The binder covers a patch of a DUF4249 family protein from Flavobacteriales where several strands meet neighbouring loops and a short helical stretch. The surface mixes hydrophobic side chains with acidic ones. The binder is a 122-residue nanobody, numbered sequentially along its chain rather than by an antibody scheme.

Target: MNCNYIKNITTLGLALGVFTLTSCEPDDICLAEEAPFVTLKMYYPNSDTDLEDTIFYKAYVNDTLLIESGSNEKDLTVLNLPILTTENRTIKYILEQGSTYKTKFINGNDTVVTTHQAPQDIIYVNYQIDNKYNSKACGFGVFFKDATFTTSNNWIQNLEIVNTTIDDATSTNLNIFAEPRSY

Starting nanobody: QVQLVESGGGSVQPGESLRLSCQASGRDSLWLLMAWYRQAPGKQRELVARITVLGEIRYGDSAWGRFTISRDNTRNTVYLQMTSLNVEDTAVYYCNGFTGVASKKDPNPYYWGRGTQVTVSS

Folding the sequences together gives this model.
Amino acid sequence: MNCNYIKNITTLGLALGVFTLTSCEPDDICLAEEAPFVTLKMYYPNSDTDLEDTIFYKAYVNDTLLIESGSNEKDLTVLNLPILTTENRTIKYILEQGSTYKTKFINGNDTVVTTHQAPQDIIYVNYQIDNKYNSKACGFGVFFKDATFTTSNNWIQNLEIVNTTIDDATSTNLNIFAEPRSY
Amino acid sequence: QVQLVESGGGSVQPGESLRLSCQASGRDSLWLLMAWYRQAPGKQRELVARITVLGEIRYGDSAWGRFTISRDNTRNTVYLQMTSLNVEDTAVYYCNGFTGVASKKDPNPYYWGRGTQVTVSS
Repeated sequence: MNCNYIKNITTLGLALGVFTLTSCEPDDICLAEEAPFVTLKMYYPNSDTDLEDTIFYKAYVNDTLLIESGSNEKDLTVLNLPILTTENRTIKYILEQGSTYKTKFINGNDTVVTTHQAPQDIIYVNYQIDNKYNSKACGFGVFFKDATFTTSNNWIQNLEIVNTTIDDATSTNLNIFAEPRSY
Repeated sequence: QVQLVESGGGSVQPGESLRLSCQASGRDSLWLLMAWYRQAPGKQRELVARITVLGEIRYGDSAWGRFTISRDNTRNTVYLQMTSLNVEDTAVYYCNGFTGVASKKDPNPYYWGRGTQVTVSS
């Protein structure tokens, strides 16, 4: 445990006023929540009102699928997207608003199947890498900095960049603004 | 309901090895990060190791060089292989999971197991 020395700037203010305020902070702990994820918060357009929706994603590097979201993620207001270093410093996410589903209509001897595609948007993330000594507990790490974000603006009406450093799942990188899916 | 269940704890002698497991259940979704923490009596909970769904690993100082974290994404299970154990490794070991999603109903995306005791004594 390292102690930060905080010098008391109030000299002679009290009879006991020569207190050195010593702050002991454990600066050698590597917290799990400091993992790099692209954090999205979702809102209705022109509003502070949280958007709750079912969102699925797939993550790609050079047209290769790396990972996709699981099932059963309903009514999300916050979504974290996994990221890793790539040669071209780019990762692509395809975000789907809900699921693709089919409906069936029987008309005499005919069966008509209609596919209802989930609305999709693409988010491209481009970043720079910063190899820094973070702390004794975390050592040297790879940080994602100076990130840029673009979207295809299909179901996402607007994308607001809040933070271009991708290093902490507890802070937001993007606010996205959309209406819930229309069925 | 979401659960993280640790197993593999127990009593061993110094120099011996243990393998801990943690199974996440109650959702079929992706666990973006799984981690091991430990807490010895009278001490703060500290990170032992963490691994993301994409395989990025970080170790705490106490685990460096002696412990190995791994995961099986198809079973939502994380493992901790501990070697060269000493008495200072005696603690409750906790599994931690991060789903990466939040809703109004479930605003906290972090989950904790109940812990498993590891005791190293001669």

All structures are computed, and each change in binding reflects a prediction of the variant's interface rather than a measurement. Every variant is built on the current lead, initially the starting nanobody, and compared with it. Mutations always refer to the binder.

## F98Q in CDR3

F98Q is predicted to destabilize the complex severely. Binder Phe98 rests against target Phe37, Asn80 and Ala169, whereas with glutamine the model cannot place the nanobody reliably. A flexible, polar amide is probably a poor substitute for a flat ring on this partly hydrophobic surface. Phe98 stays.

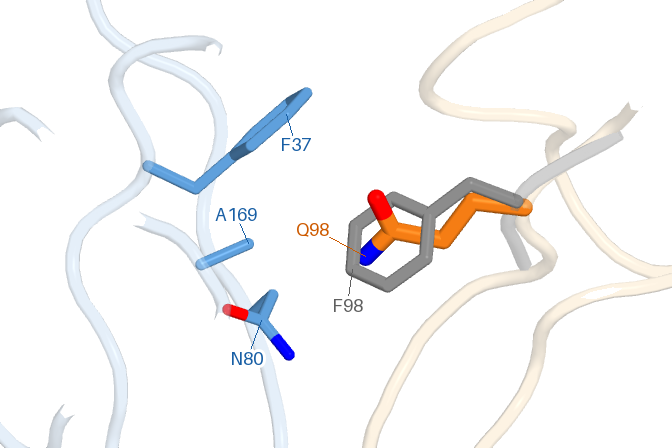
F98Q laid onto the lead's pose near target Phe37, Asn80 and Ala169, with the old side chain in gray, the new one in orange and target residues in blue. Dashes in these pictures mark polar contacts in a single prediction; the text counts only contacts that most of the models share.

## A102S in CDR3

With A102S the modelled interface improves, and this variant becomes the current lead. Alanine and serine both hydrogen-bond through their backbone to target Thr77 and Val78, and both lie against Val78. Elsewhere, binder Ser29 loses its hydrogen bond to target Glu73. These contacts do not explain the gain.

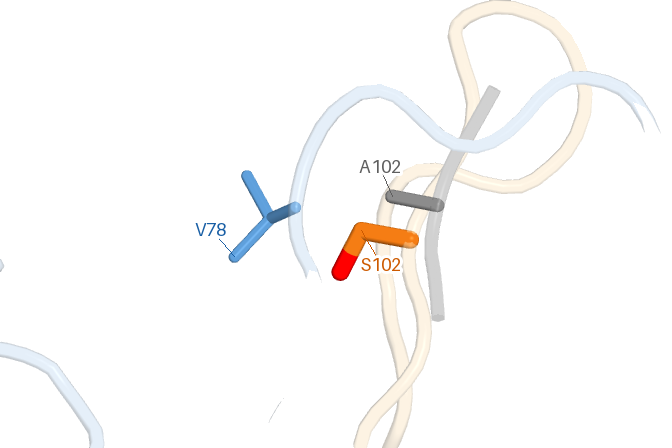
A102S beside target Val78.

## L32Y in CDR1

L32Y sharply reduces predicted binding and is dropped. Binder Leu32 touches target Phe37, Asn80 and Pro82. Tyrosine keeps Phe37 and Pro82 and reaches target Tyr57, forming a hydrogen bond, but loses Asn80. The bond between binder Ser29 and target Glu73 also returns. Added hydrogen bonds are not enough here, perhaps because the ring is too bulky for the site.

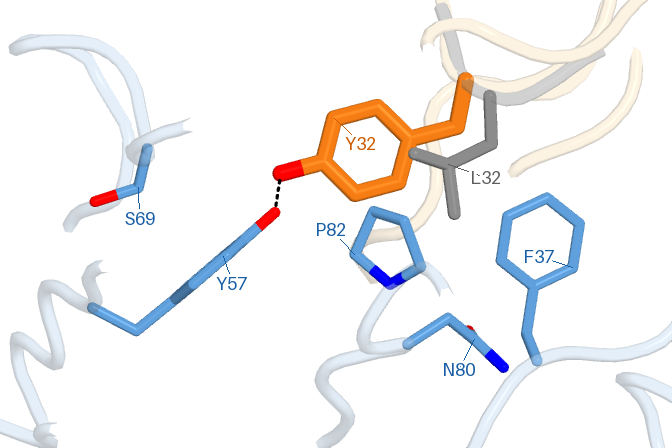
L32Y among target Phe37, Tyr57, Asn80 and Pro82.

## D28Q in CDR1

After D28Q, predicted binding is essentially unchanged. Binder Asp28 hydrogen-bonds to target Ser71, while the longer, neutral glutamine only grazes target Glu73. That hydrogen bond therefore seems to contribute little. The current lead keeps aspartate.

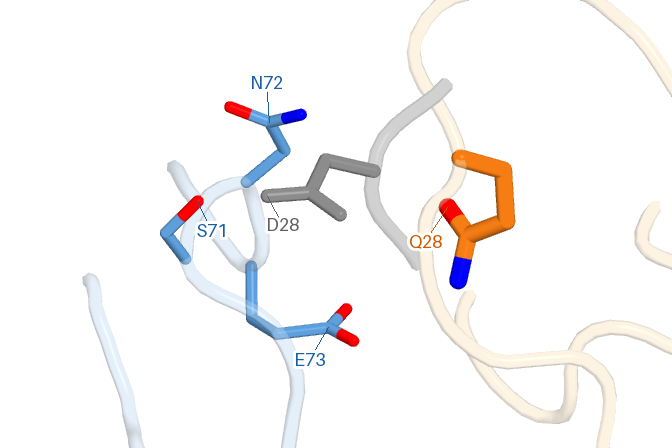
D28Q near target Ser71, Asn72 and Glu73.

## L33P in CDR1

The modelled interface deteriorates badly with L33P. In the current lead, binder Leu33 leans on target Phe37, but the proline variant has no dependable docking position. Proline shortens the hydrophobic side chain, removes a backbone NH and restricts the chain, so it may disturb the end of CDR1 as well as the contact. Leucine is retained.

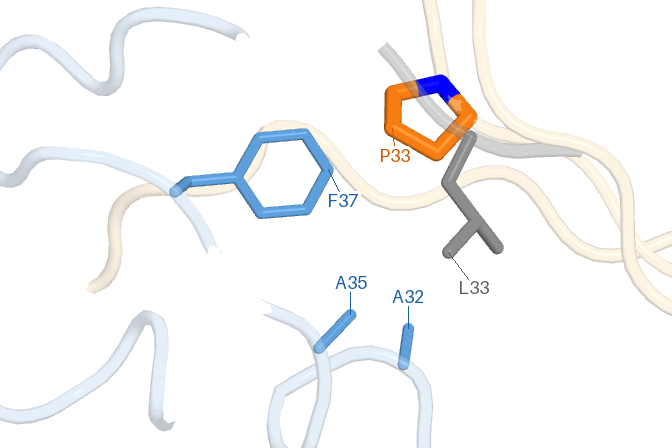
L33P laid onto the lead's pose, with target Ala32, Ala35 and Phe37.

## S29F/K104N in CDR1 and CDR3

S29F/K104N is predicted to destabilize the complex greatly, and neither mutation is kept. Binder Ser29 only skims target Gly70, Asn72 and Glu73, while binder Lys104 lies against the acidic target residues Asp50 and Glu52. The variant docks differently, and neither new side chain holds a consistent contact. Removing a positive charge beside two carboxylates is a plausible cause, but the bulky phenylalanine could also be responsible.

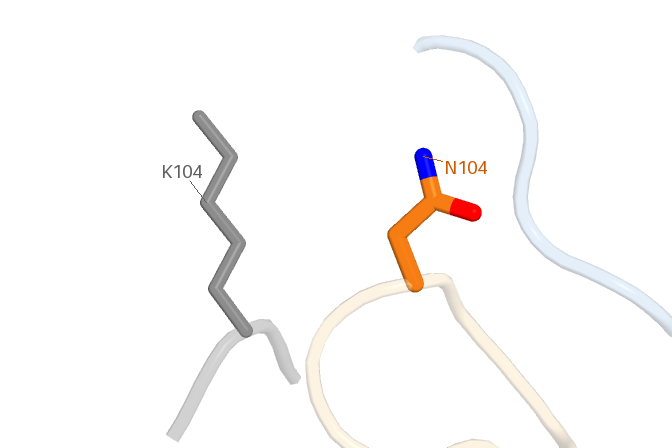
K104N with the old binder laid onto the new pose, where no target residue is near enough to be drawn.

## L30N/Y110L in CDR1 and CDR3

Predicted binding falls steeply with L30N/Y110L, so the current lead stands. Binder Leu30 meets target Ile67, and binder Tyr110 covers target Ala32 and Glu33. With both replaced, the model finds no convincing arrangement of the complex. One mutation makes a hydrophobic contact polar and the other removes an aromatic ring, and their effects cannot be separated.

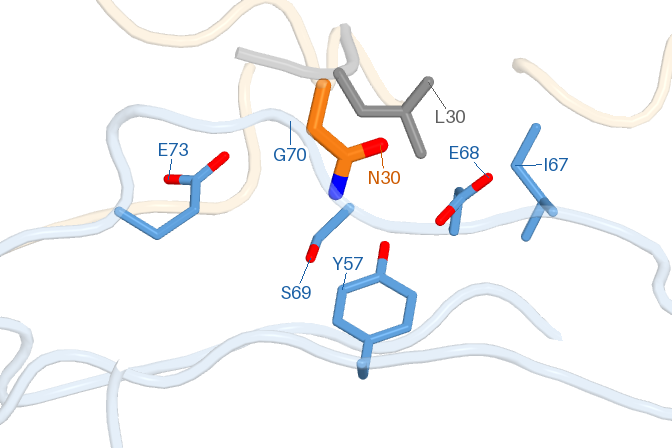
L30N laid onto the lead's pose, near target Tyr57, Ile67 and Glu73.

## L30I in CDR1

L30I leaves the modelled interface about as good as before and is not adopted. Isoleucine sits against target Ile67 just as leucine does, and binder Ser29 regains its hydrogen bond to target Glu73. The site appears to accept either branching pattern in a hydrophobic side chain of this size.

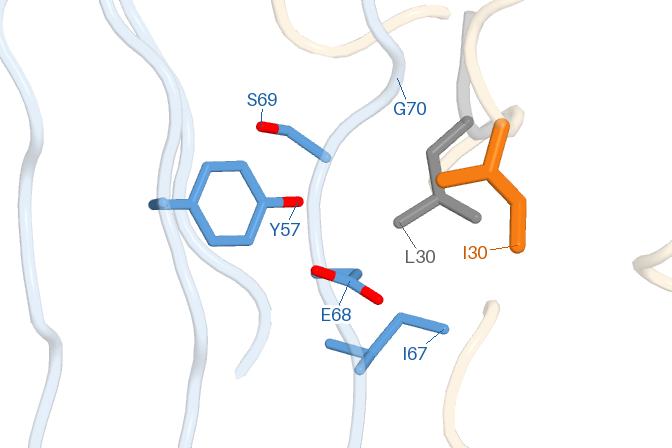
L30I near target Tyr57, Ile67 and Glu68.

## T52V in CDR2

T52V is predicted to stabilize the complex and is carried into the current lead. Binder Thr52 has no lasting contact with the target, whereas valine settles against target Phe37. Exchanging a hydroxyl for a methyl preserves the shape and probably suits the aromatic neighbour better.

Binder Tyr37, Leu47 and Arg50 also close onto target Ala32. The gain comes despite the loss of binder Leu32's contact with target Pro82, and of hydrogen bonds from binder Tyr37 and Arg58 to the backbone of target Cys30 and Phe140, respectively.

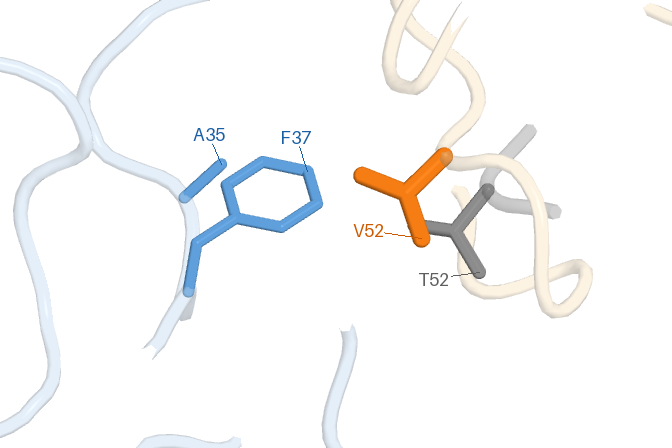
T52V beside target Ala35 and Phe37.

## S29N/R50W in CDR1 and CDR2

S29N/R50W makes no appreciable difference to predicted binding, and both mutations are left behind. Binder Asn29 hydrogen-bonds to target Glu73, which serine only brushes. Binder Arg50 bonds to the backbone of target Ala32 and Glu34 and touches Ala32 and Ala35. Tryptophan gives up those bonds but spreads over target Cys30, Leu31, Ala32 and Ala35. Broader nonpolar contact may offset the lost polar ones, although several surrounding contacts change too.

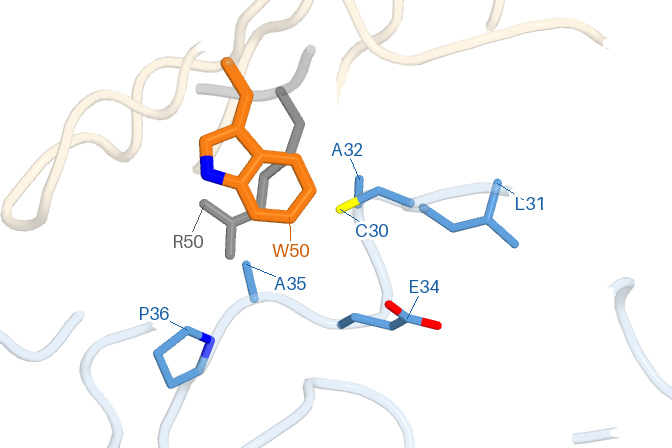
R50W with target Cys30, Leu31, Ala32, Glu34 and Ala35.

## L32A in CDR1

Predicted binding holds steady with L32A, and the current lead keeps leucine. Binder Leu32 touches target Phe37 and Asn80 at this stage, and alanine retains only Phe37. Elsewhere, binder Arg58 recovers its bond to the backbone of target Phe140, while binder Asp61 loses its backbone bond to target Ala137. Set beside L32Y, this suggests that position 32 tolerates trimming much better than added bulk.

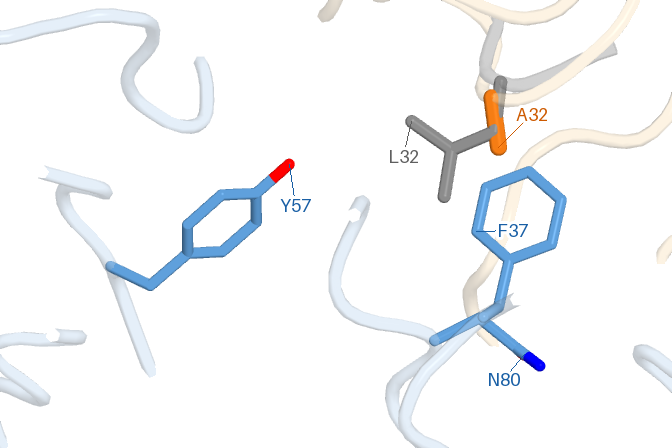
L32A near target Phe37, Tyr57 and Asn80.

## V101Y/S102R in CDR3

With V101Y/S102R the modelled interface deteriorates markedly, and the pair is discarded. In the current lead, binder Val101 touches target Leu76, and binder Ser102 pairs its backbone with target Thr77 and Val78. In the variant the pose shifts. Tyrosine lies on target Ile67, Glu68 and Ser69, bonding to the Glu68 backbone, while arginine touches target Phe37 and makes a backbone hydrogen bond to Asn80. The new contacts apparently cannot replace the lost strand pairing. Either large side chain might be displacing the loop.

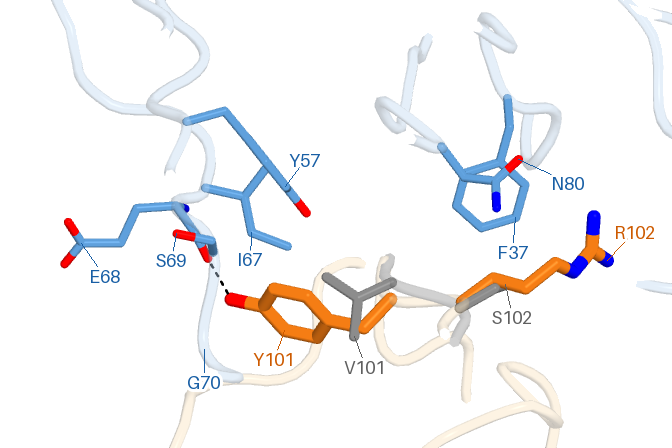
V101Y/S102R with the old binder laid onto the new pose, among target Phe37, Ile67, Glu68, Ser69 and Asn80.

## G55Q/E56P in CDR2

Predicted binding is improved by G55Q/E56P, and both mutations join the current lead. Neither binder Gly55 nor Glu56 holds a steady contact with the target. Gln55 now hydrogen-bonds to the backbone of target Pro36 and Ile83, while Pro56 still makes no regular contact. Binder Tyr37 moves from target Ala32 to Cys30 and Leu31, and binder Leu33 leaves target Phe37.

The glutamine's bonds are an appealing explanation. However, proline may also stiffen the loop, and it removes a negative charge from a binder facing an acidic target, so the credit belongs to the pair.

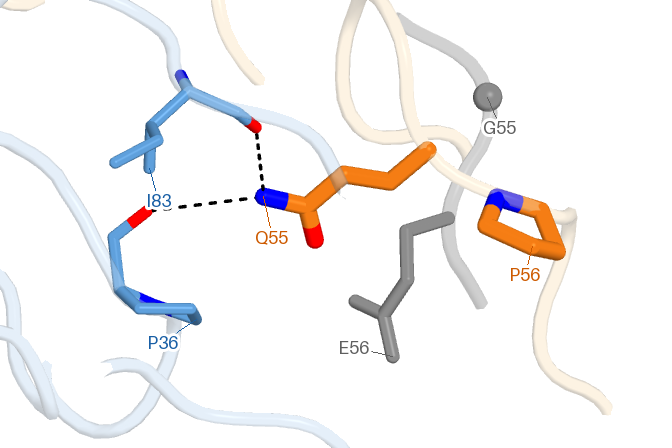
G55Q/E56P near target Pro36 and Ile83.

## R50Y/Y110W in CDR2 and CDR3

The modelled interface is neither better nor worse with R50Y/Y110W, which is not carried forward. Binder Arg50 by now makes only glancing contact with target Cys30, Leu31 and Ala35, and tyrosine rests on target Ala32 and Ala35. Binder Trp110 covers target Ala32 and Glu33 as Tyr110 does. Both sites seem to accommodate these aromatic rings, with no net benefit from the pair.

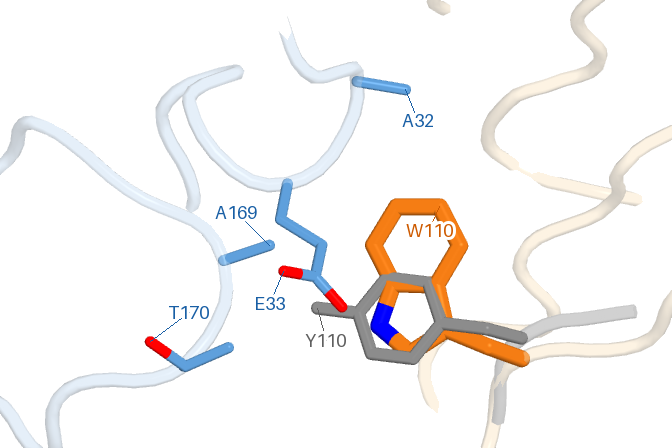
Y110W with target Ala32, Glu33, Ala169 and Thr170.

## S102A in CDR3

S102A, which restores the original residue, leaves predicted binding much the same. Alanine keeps the backbone bonds to target Thr77 and Val78 and the contact with Val78, although binder Lys104 loses its salt bridge to target Glu52. Serine stays in the current lead, but its earlier advantage does not show in this background. The backbone pairing probably matters more than the hydroxyl.

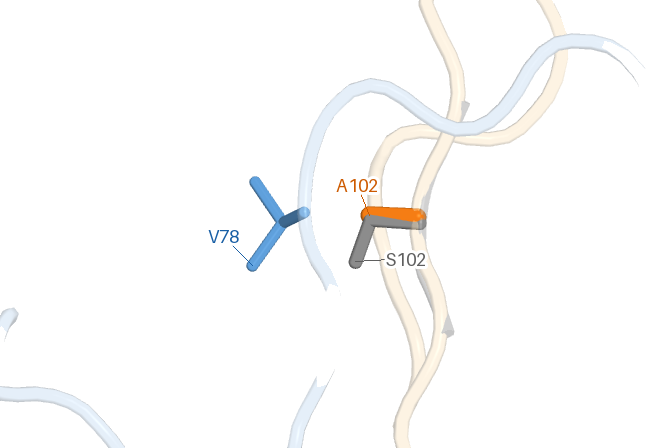
S102A beside target Val78.

## F98V/Y110H in CDR3

F98V/Y110H is predicted to destabilize the complex substantially and is set aside. Binder Val98 keeps none of phenylalanine's contacts with target Phe37, Asn80 and Ala169. Binder His110 hydrogen-bonds to target Glu34, leaving the Ala32 and Glu33 site that tyrosine occupies. The pose shifts, and binder Ser102 loses its bonds to target Thr77, although binder Lys104 gains a salt bridge to target Asp50. Given the F98Q result, losing the Phe98 ring is a likely contributor, but histidine may share the blame.

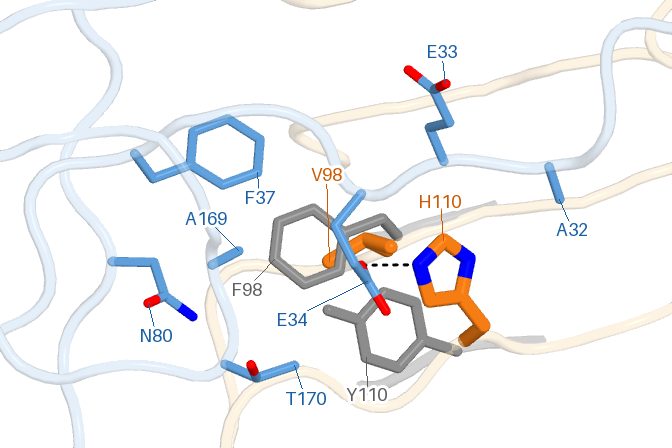
F98V/Y110H among target Ala32, Glu33, Glu34, Phe37, Asn80 and Ala169.

## L32V in CDR1

With L32V, predicted binding is about the same, and leucine remains. Binder Leu32 touches target Phe37, Asn80 and Pro82, and valine keeps all but Asn80. As with alanine, a smaller aliphatic residue that still reaches Phe37 appears sufficient.

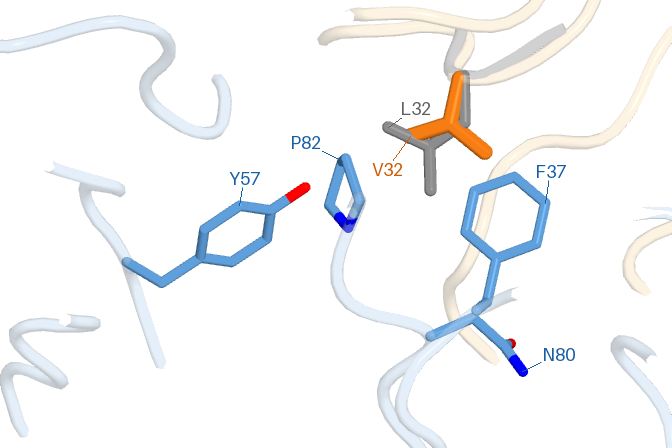
L32V near target Phe37, Tyr57, Asn80 and Pro82.

## The resulting design

The best design overall carries T52V/G55Q/E56P/A102S. Its interface is modelled with confidence, and its predicted binding is greatly improved over the starting nanobody.

Final nanobody: QVQLVESGGGSVQPGESLRLSCQASGRDSLWLLMAWYRQAPGKQRELVARIVVLQPIRYGDSAWGRFTISRDNTRNTVYLQMTSLNVEDTAVYYCNGFTGVSSKKDPNPYYWGRGTQVTVSS

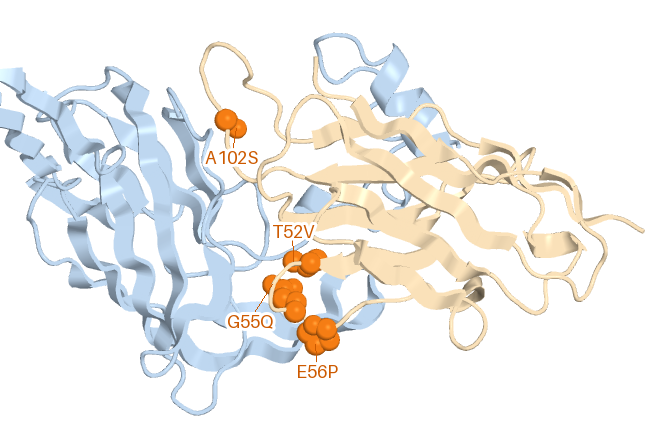
The whole final complex, with the target in pale blue, the binder in pale orange and the side chains that differ from the start as orange spheres.

## What the target wants

The predictions favor hydrophobic cover around target Phe37. The binder supplies it with an aromatic ring at position 98, valine rather than threonine at 52, and an aliphatic residue no larger than leucine at 32. Next to this patch, binder Leu30, Val53 and Leu54 cover target Ile67, and isoleucine serves equally well at 30.

They also favor a CDR3 that pairs with the target's strand, through backbone bonds from binder Gly100 to target Asn80 and from a small residue at 102, serine or alanine, to target Thr77 and Val78. In CDR2, Gln55 together with Pro56 is preferred, with the glutamine bonding to the target backbone. Binder Lys104 beside target Asp50 and Glu52, and tyrosine or tryptophan at binder position 110, look worth keeping, although both positions are only ever changed alongside another. Binder positions 28 and 50 appear more permissive.

The models argue against glutamine at 98, tyrosine at 32, proline at 33 and bulky residues at both 101 and 102, as well as the pairs S29F/K104N, L30N/Y110L and F98V/Y110H. New hydrogen bonds do not rescue predicted binding in variants that lose the Phe98 contacts or the strand pairing.